# Designing a minibinder against a DUF739 family protein

The target is a DUF739 family protein from Peptoniphilaceae.

Target sequence: MEVSYNKLKGLMAEKGFTIRSLSKNTGIPVSTLSNKLNGLTEFKTSEILKISYILGISDVTEYFFTVKVRDIERIAK

Starting binder sequence: SMSEEEEMQRKVQFVVDIFMQLIKEQGMSKEEAEELVEDAVKEAIKGMDPEDKEIFRRAADIVKEKIEKIYQ

Predicted complex (target, then binder):
Amino acid sequence: MEVSYNKLKGLMAEKGFTIRSLSKNTGIPVSTLSNKLNGLTEFKTSEILKISYILGISDVTEYFFTVKVRDIERIAK
Amino acid sequence: SMSEEEEMQRKVQFVVDIFMQLIKEQGMSKEEAEELVEDAVKEAIKGMDPEDKEIFRRAADIVKEKIEKIYQ
């Protein structure tokens, strides 16, 4: 199953974070973040903790556990 | 108005709330929750400054106490 973290990516953009700056602030490698944000691998709990702390996420379920698989349909058109 | 310790405690509670959400979301056993706290703190504090490390360690201690109460 492929998942998309579009809401999390949107929050990053709102807060002025790129994948590179989030990587710097969390210590998570850029390639790891890119793969996980695109749904290729799952976030570890330590990564969810770091990202939530850095971005000020108070509702973890909203950003990490309520995701949808819609991007493939948009890209195919 | 707000002391350093009061600000520290707010940040600690913020991290505690994140831990508790993760434990609840995944329906963990007691042992899984305990391992989560130890492993996540160990990995999460890498590269953090000393203040943030202290916040996460204090939060872990509180979460360990909550785990004991939840799983009684």
């Amino acid at each position: 199953m492929e998942v998309s973290y579009n809401k999390l990516k949107g929050l990053m953009a709102e807060k002025g974070f790129t994948i590179r700056s989030l990587s710097k602030n969390t210590g998570i490698p850029v390639s790891t973040l890119s793969n996980k944000l695109n749904g290729l691998t799952e976030f570890k709990t330590s990564e969810i903790l770091k990202i939530s702390y850095i971005l000020g996420i108070s509702d973890v379920t909203e950003y990490f556990f309520t995701v949808k698989v819609r991007d493939i349909e948009r890209i195919a058109k | 108005s707000m002391s350093e310790e009061e600000e520290m405690q707010r940040k600690v509670q913020f991290v505690v709330d994140i831990f508790m959400q993760l434990i609840k979301e995944q329906g963990m056993s007691k042992e899984e929750a305990e391992e989560l706290v130890e492993d996540a703190v160990k990995e999460a504090i890498k590269g953090m400054d000393p203040e943030d490390k202290e916040i996460f360690r204090r939060a872990a201690d509180i979460v360990k106490e909550k785990i004991e109460k939840i799983y009684q």

Every structure and binding outcome here comes from prediction, not measurement.

## Trial 1

Mutating the binder's Met2 to Leu and Asp17 to Ser leaves predicted binding unchanged. Position 2, in the opening loop, stays clear of the target, and Ser17 in helix 1 only grazes target Ser58. The starting design remains the current lead.

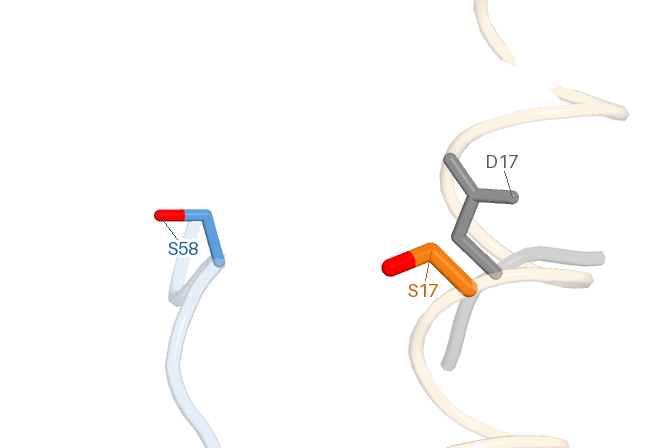
Asp17 to Ser near target Ser58, with the old side chain gray, the new one orange and target residues blue. Throughout, dashed lines are the polar contacts of just the one model drawn; the discussion ignores those that don't recur across predictions.

## Trial 2

Val15 to Tyr, Gln26 to His and Glu43 to Thr bring a large predicted loss. Originally, Val15 in helix 1 rests against target Tyr53, and Glu43 in helix 2 makes a backbone hydrogen bond to target Lys50. Tyrosine may overfill the valine's space, but the variant cannot be placed reliably enough to tell.

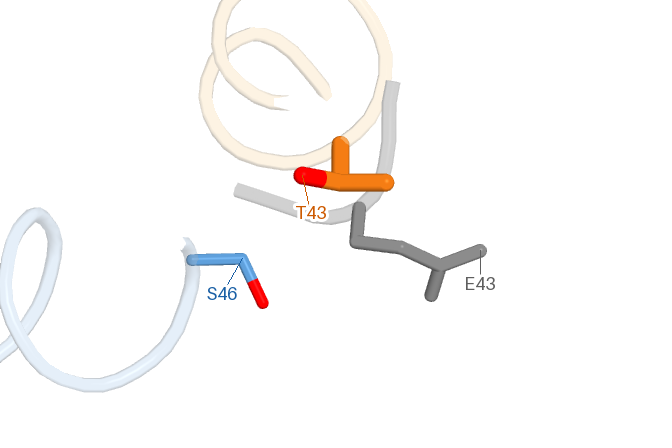
Glu43 to Thr beside target Ser46.

## Trial 3

The calculation strongly disfavors Leu22 to Ser with Phe56 to Arg. Leu22 in helix 1 covers target Ile48, Leu49, Val60 and Phe65, while Phe56 in helix 3 meets target Tyr53. Polar replacements probably suit these hydrophobic contacts poorly, and no dependable binding geometry emerges.

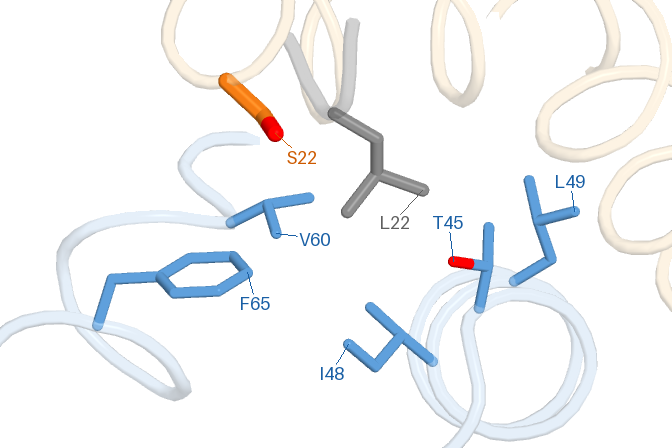
Leu22 to Ser, overlaid on the earlier pose, among target Ile48, Leu49, Val60 and Phe65.

## Trial 4

With Glu25 to Ile and Met48 to Val, predicted binding holds level. Ile25 in helix 1 keeps contact with target Phe65 but cannot make glutamate's hydrogen bond to target Thr61. Loop residue Val48 settles against target Lys50, which loses its bond to binder Glu43. These changes may be minor or may cancel.

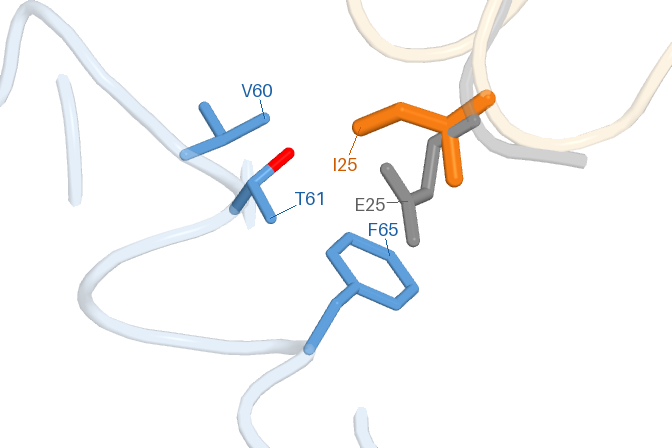
Glu25 to Ile near target Val60, Thr61 and Phe65.

## Trial 5

Val12 to Ile, Glu25 to Ala and Val63 to Ala yield neither a predicted gain nor a loss. Positions 12 and 63 lie outside the interface. Ala25 lets go of target Thr61 and Phe65 while contacts elsewhere rearrange, suggesting that the glutamate is dispensable.

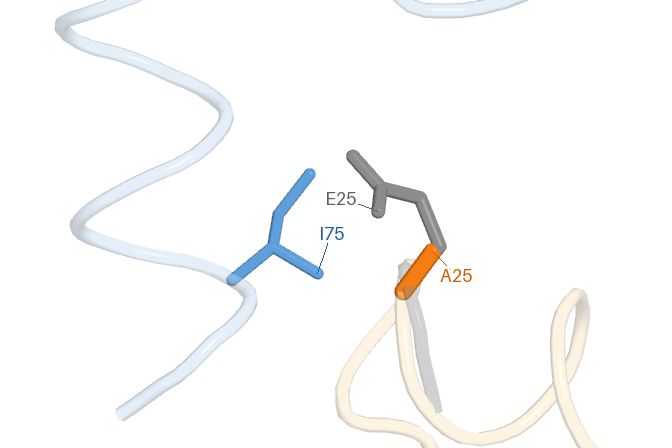
Glu25 to Ala with target Ile75, the old binder overlaid on the new pose.

## Trial 6

A variant carrying Val15 to Met, Leu22 to Ser and Ala40 to Ser underperforms badly in silico. Met15 reaches target Leu49 as well as Tyr53, but Ser22 only skims the patch that leucine filled, and Ser40 in helix 2 leaves target Ser46. Lost hydrophobic burial at position 22 would fit trial 3 too, though neither trial isolates it.

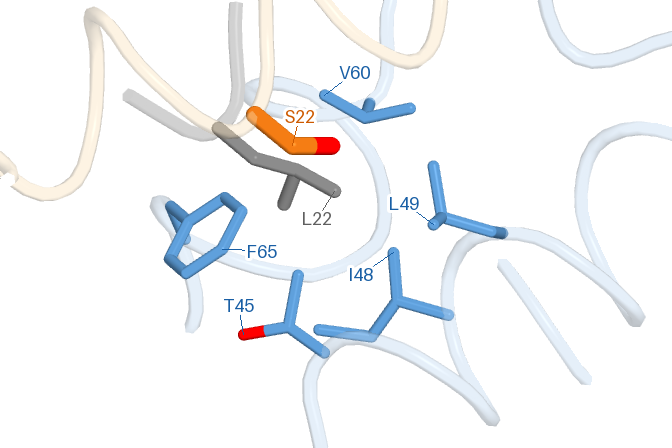
Leu22 to Ser facing target Thr45, Ile48, Leu49, Val60 and Phe65.

## Trial 7

Ile18 to Leu and Leu36 to Met improve predicted binding. Leu18 in helix 1 retains target Leu49 and Ser52 but gives up Val60, and Met36 in helix 2 lies against target Thr45 as leucine did. With no new partner, the contacts do not explain the gain. Both mutations enter the current lead.

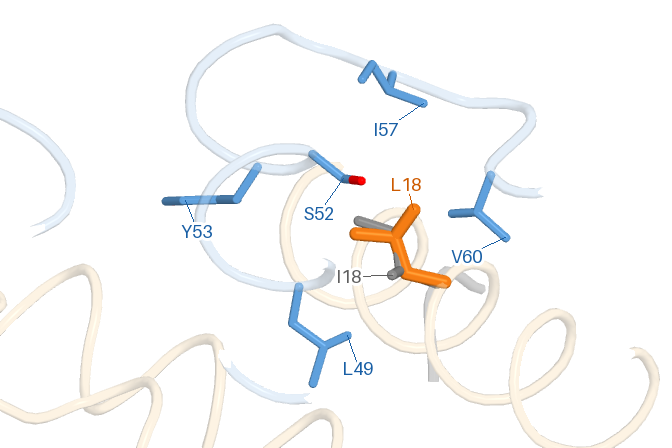
Ile18 to Leu among target Leu49, Ser52 and Val60.

## Trial 8

Phe14 to Ala and Val15 to Glu sharply reduce predicted binding. Phe14 in helix 1 spans target Tyr53, Gly56, Ile57 and Ser58, and Val15 shares that tyrosine. Removing the ring and adding a charge beside it plausibly dismantles this nonpolar contact, although the variant's placement is uncertain.

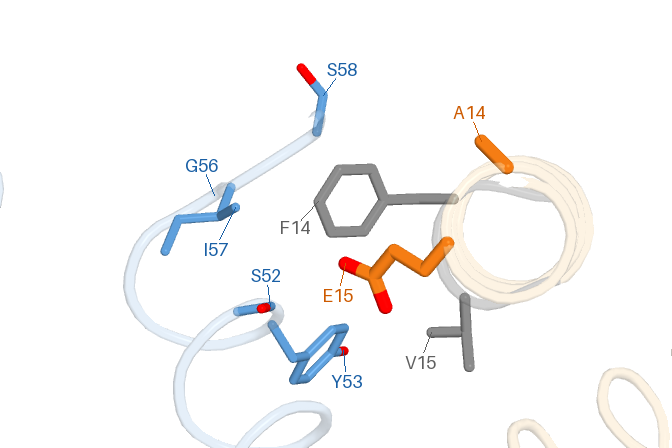
Phe14 to Ala and Val15 to Glu, overlaid on the earlier pose, near target Tyr53, Gly56, Ile57 and Ser58.

## Trial 9

The calculation is indifferent to Leu18 to Val with Phe19 to Val. Both helix 1 valines still touch target Leu49, and Val18 also meets target Ser52 and Val60. Smaller hydrophobic side chains appear sufficient here, but the current lead stands.

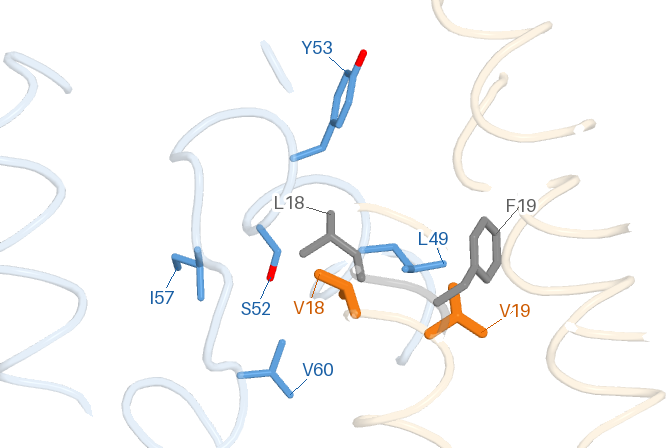
Leu18 to Val and Phe19 to Val near target Leu49, Ser52 and Val60.

## Trial 10

After Ser3 to Thr, Gln13 to Lys and Glu25 to Ala, predicted binding is unchanged. The first two positions make no lasting contact with the target. Ala25 stays against target Phe65 without the hydrogen bond to Thr61, again implying that this bond adds little.

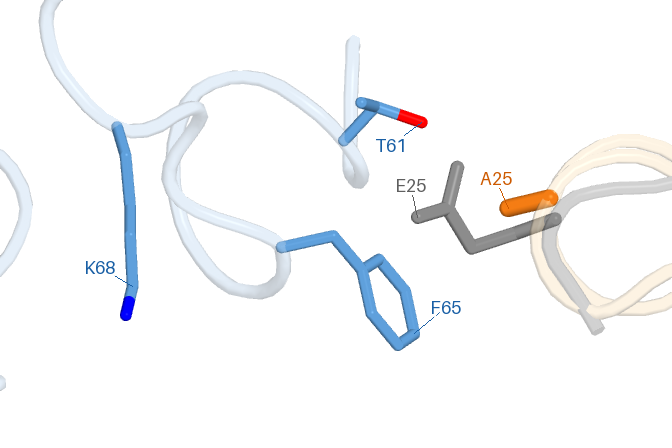
Glu25 to Ala near target Thr61, Phe65 and Lys68.

## Trial 11

Leu18 to Gln, Glu43 to Asp and Asp52 to Ile produce a predicted loss. Gln18 leaves target Leu49 and Ser52 and bonds to the backbone of target Ile57. Asp43 gains a hydrogen bond to target Ser46, while Ile52 in helix 3 forfeits one to target Tyr53. The new bonds may not repay the cost of stripping water from a polar group at position 18.

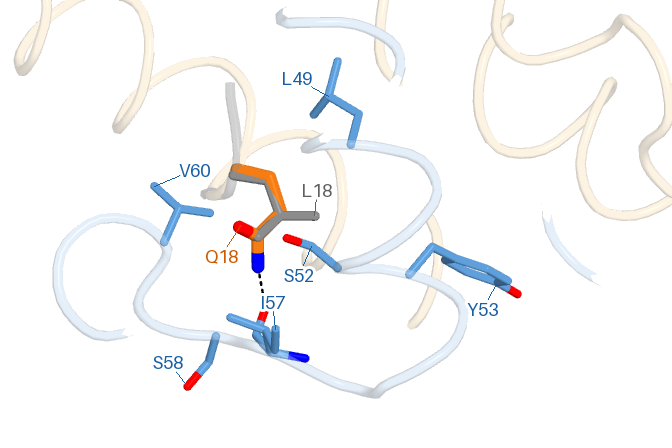
Leu18 to Gln among target Leu49, Ser52, Ile57, Ser58 and Val60.

## Trial 12

Phe14 to Tyr with Asp52 to Val matches the current lead in silico. Tyr14 keeps a ring against target Tyr53 and adds hydrogen bonds to the target backbone at Ser52 and Ile57. Val52 touches target Tyr53 without bonding to it. Preserved packing may matter more than this exchange of bonds.

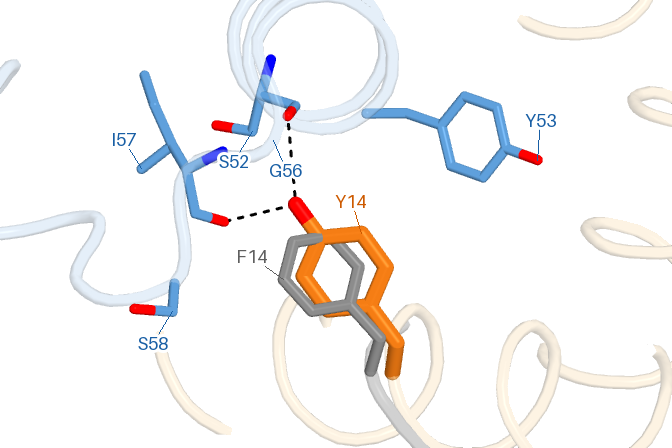
Phe14 to Tyr beside target Ser52, Tyr53 and Ile57.

## Trial 13

Combining Leu18 to Val, Leu22 to Phe and Glu43 to Leu greatly reduces predicted binding. Phe22 keeps target Ile48 and Phe65 but trades Leu49 for Thr45, and Leu43 leans on target Ser46. Since Val18 is tolerated in trial 9, an ill-fitting ring at position 22 is a plausible cause, though Leu43 may contribute.

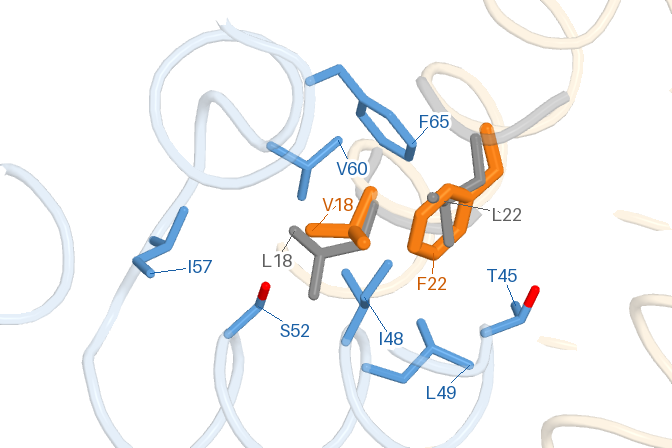
Leu22 to Phe and Leu18 to Val near target Thr45, Ile48, Leu49, Val60 and Phe65.

## Trial 14

Glu4 to Pro, Glu25 to Ala and Gln26 to Tyr, all in helix 1, are favored by the calculation. Where glutamine only brushed target Thr45 and Phe65, Tyr26 packs against both. Pro4 is away from the interface, and Ala25 has appeared in neutral variants, so added aromatic packing is a reasonable inference, though untested alone. All three join the current lead.

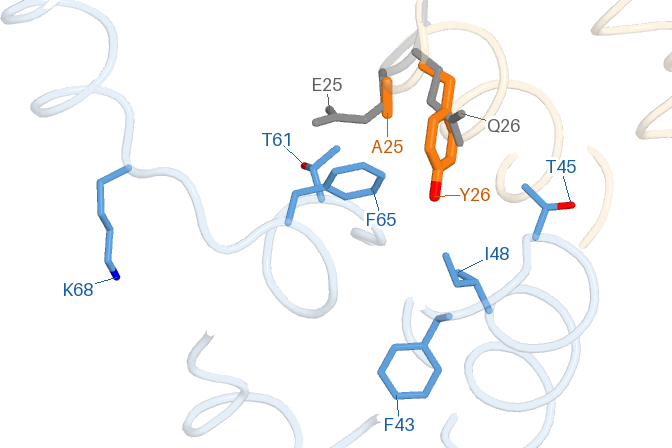
Gln26 to Tyr and Glu25 to Ala near target Thr45, Thr61 and Phe65.

## Trial 15

Leu18 to Tyr, Asp52 to Val and Phe56 to Asp cause a steep predicted loss. No trustworthy complex results. Tyrosine may crowd leucine's place beside target Leu49 and Ser52, while Asp56 puts a charge where a ring met target Tyr53. Val52, tolerated in trial 12, is a less likely cause.

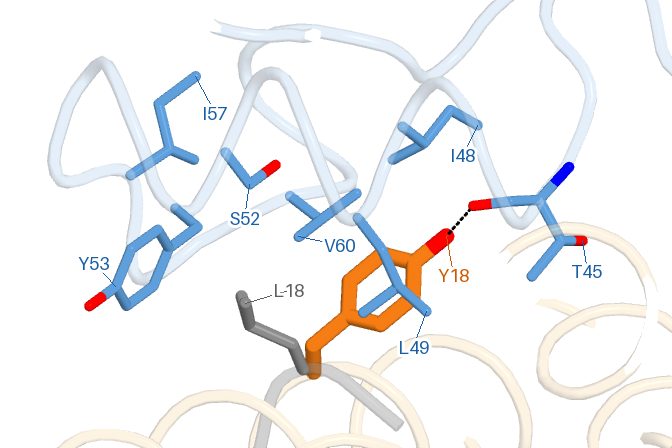
Leu18 to Tyr among target Leu49, Ser52, Tyr53 and Val60.

## Trial 16

With Phe14 to Ile, Gln21 to Asn and Lys46 to Glu, the binder underperforms in silico. Ile14 hardly reaches target Tyr53. In the same helix, the shorter Asn21 keeps the bond to the target backbone at Val60 but loses that at Ser58. Loop residue Glu46 parts from target Lys50, and the whole binder shifts, so the cause may be shared.

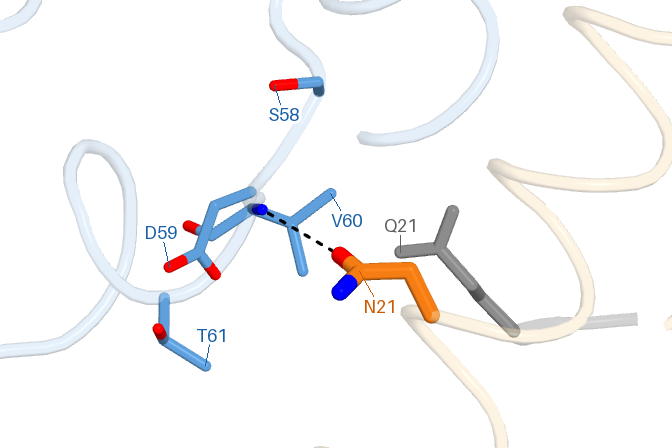
Gln21 to Asn beside target Ser58, Asp59, Val60 and Thr61.

## Trial 17

Asp17 to Ser, Lys46 to Ile and Phe56 to Trp make no appreciable difference to predicted binding. The larger ring of Trp56 reaches target Leu49 as well as Tyr53, while Ile46 loses the backbone hydrogen bond to target Lys50. Position 56 seems to accept either aromatic residue.

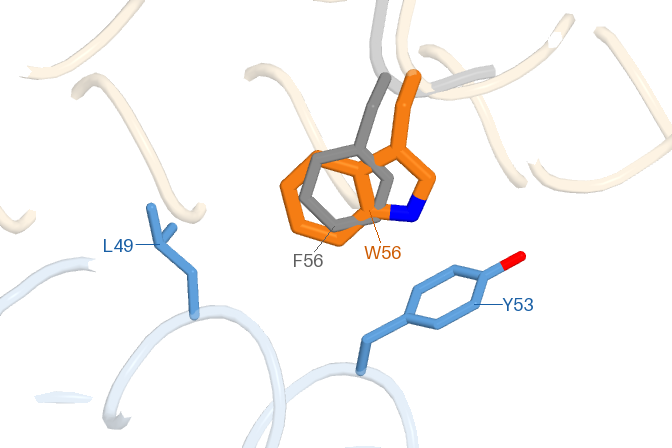
Phe56 to Trp against target Leu49 and Tyr53.

## Trial 18

Glu7 to Ile, Arg10 to Ala and Phe56 to Trp perform on a par with the current lead in silico. The two helix 1 positions do not engage the target, making this a cleaner test of Trp56. Its extra contact with target Leu49 returns without evident benefit.

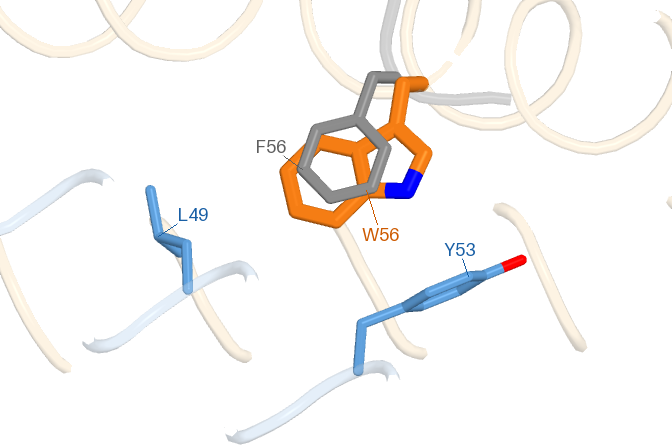
Phe56 to Trp beside target Leu49 and Tyr53.

## Trial 19

Val15 to Arg with Phe19 to Met is heavily disfavored by the calculation. Position 15 still meets target Tyr53, and position 19 target Leu49, so the contacts alone offer no explanation. Every larger replacement for Val15 has accompanied a large predicted loss, which suggests limited room, although none is tested singly.

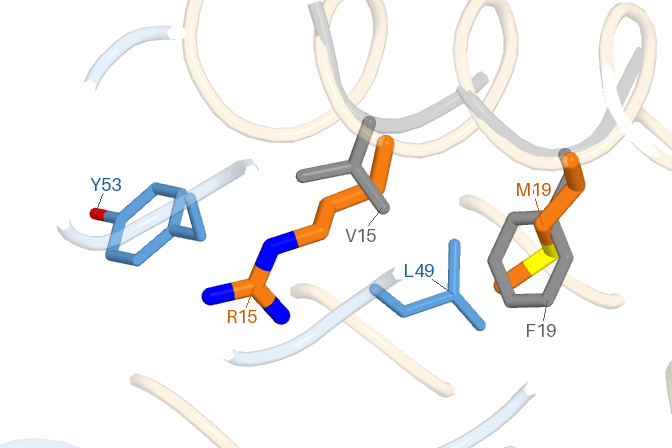
Val15 to Arg and Phe19 to Met near target Leu49 and Tyr53.

## What the target asks of a binder

The best design comes from trial 14 and far outperforms the start in silico, with a confidently modelled interface. It carries Glu4 to Pro, Ile18 to Leu, Glu25 to Ala, Gln26 to Tyr and Leu36 to Met.

Final sequence: SMSPEEEMQRKVQFVVDLFMQLIKAYGMSKEEAEEMVEDAVKEAIKGMDPEDKEIFRRAADIVKEKIEKIYQ

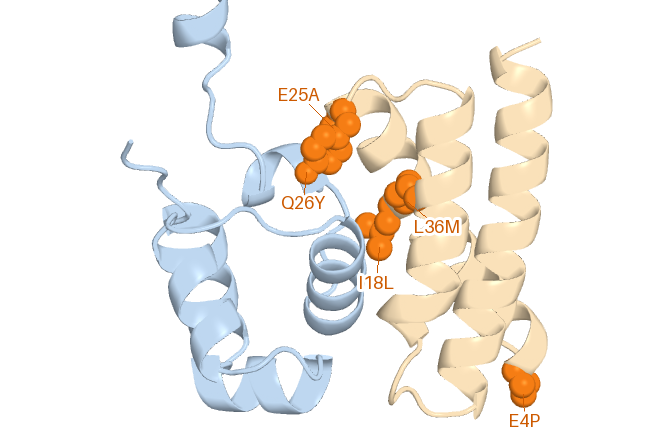
The final complex, with the target pale blue, the binder pale orange and side chains that differ from the start as orange spheres.

The predictions favor a hydrophobic face on binder helix 1, fitted to target Ile48, Leu49, Tyr53 and Phe65. As far as combined mutations can show, it calls for an aromatic ring at position 14, a small valine at 15, an aliphatic residue at 18, a nonpolar one at 19 and leucine at 22. In the best design, Gln21 bonds to the backbone of the target's loop, Tyr26 covers target Thr45 and Phe65, and Met36 and Phe56 flank the helix at target Thr45 and Tyr53, respectively.

The calculations disfavor variants that enlarge position 15, remove the ring at 14, put polar or aromatic side chains at 18 or 22, or place a charge at 56. The hydrogen bonds from binder positions 25 and 52 appear expendable, and predicted binding seems to depend chiefly on nonpolar side chains of suitable size and shape.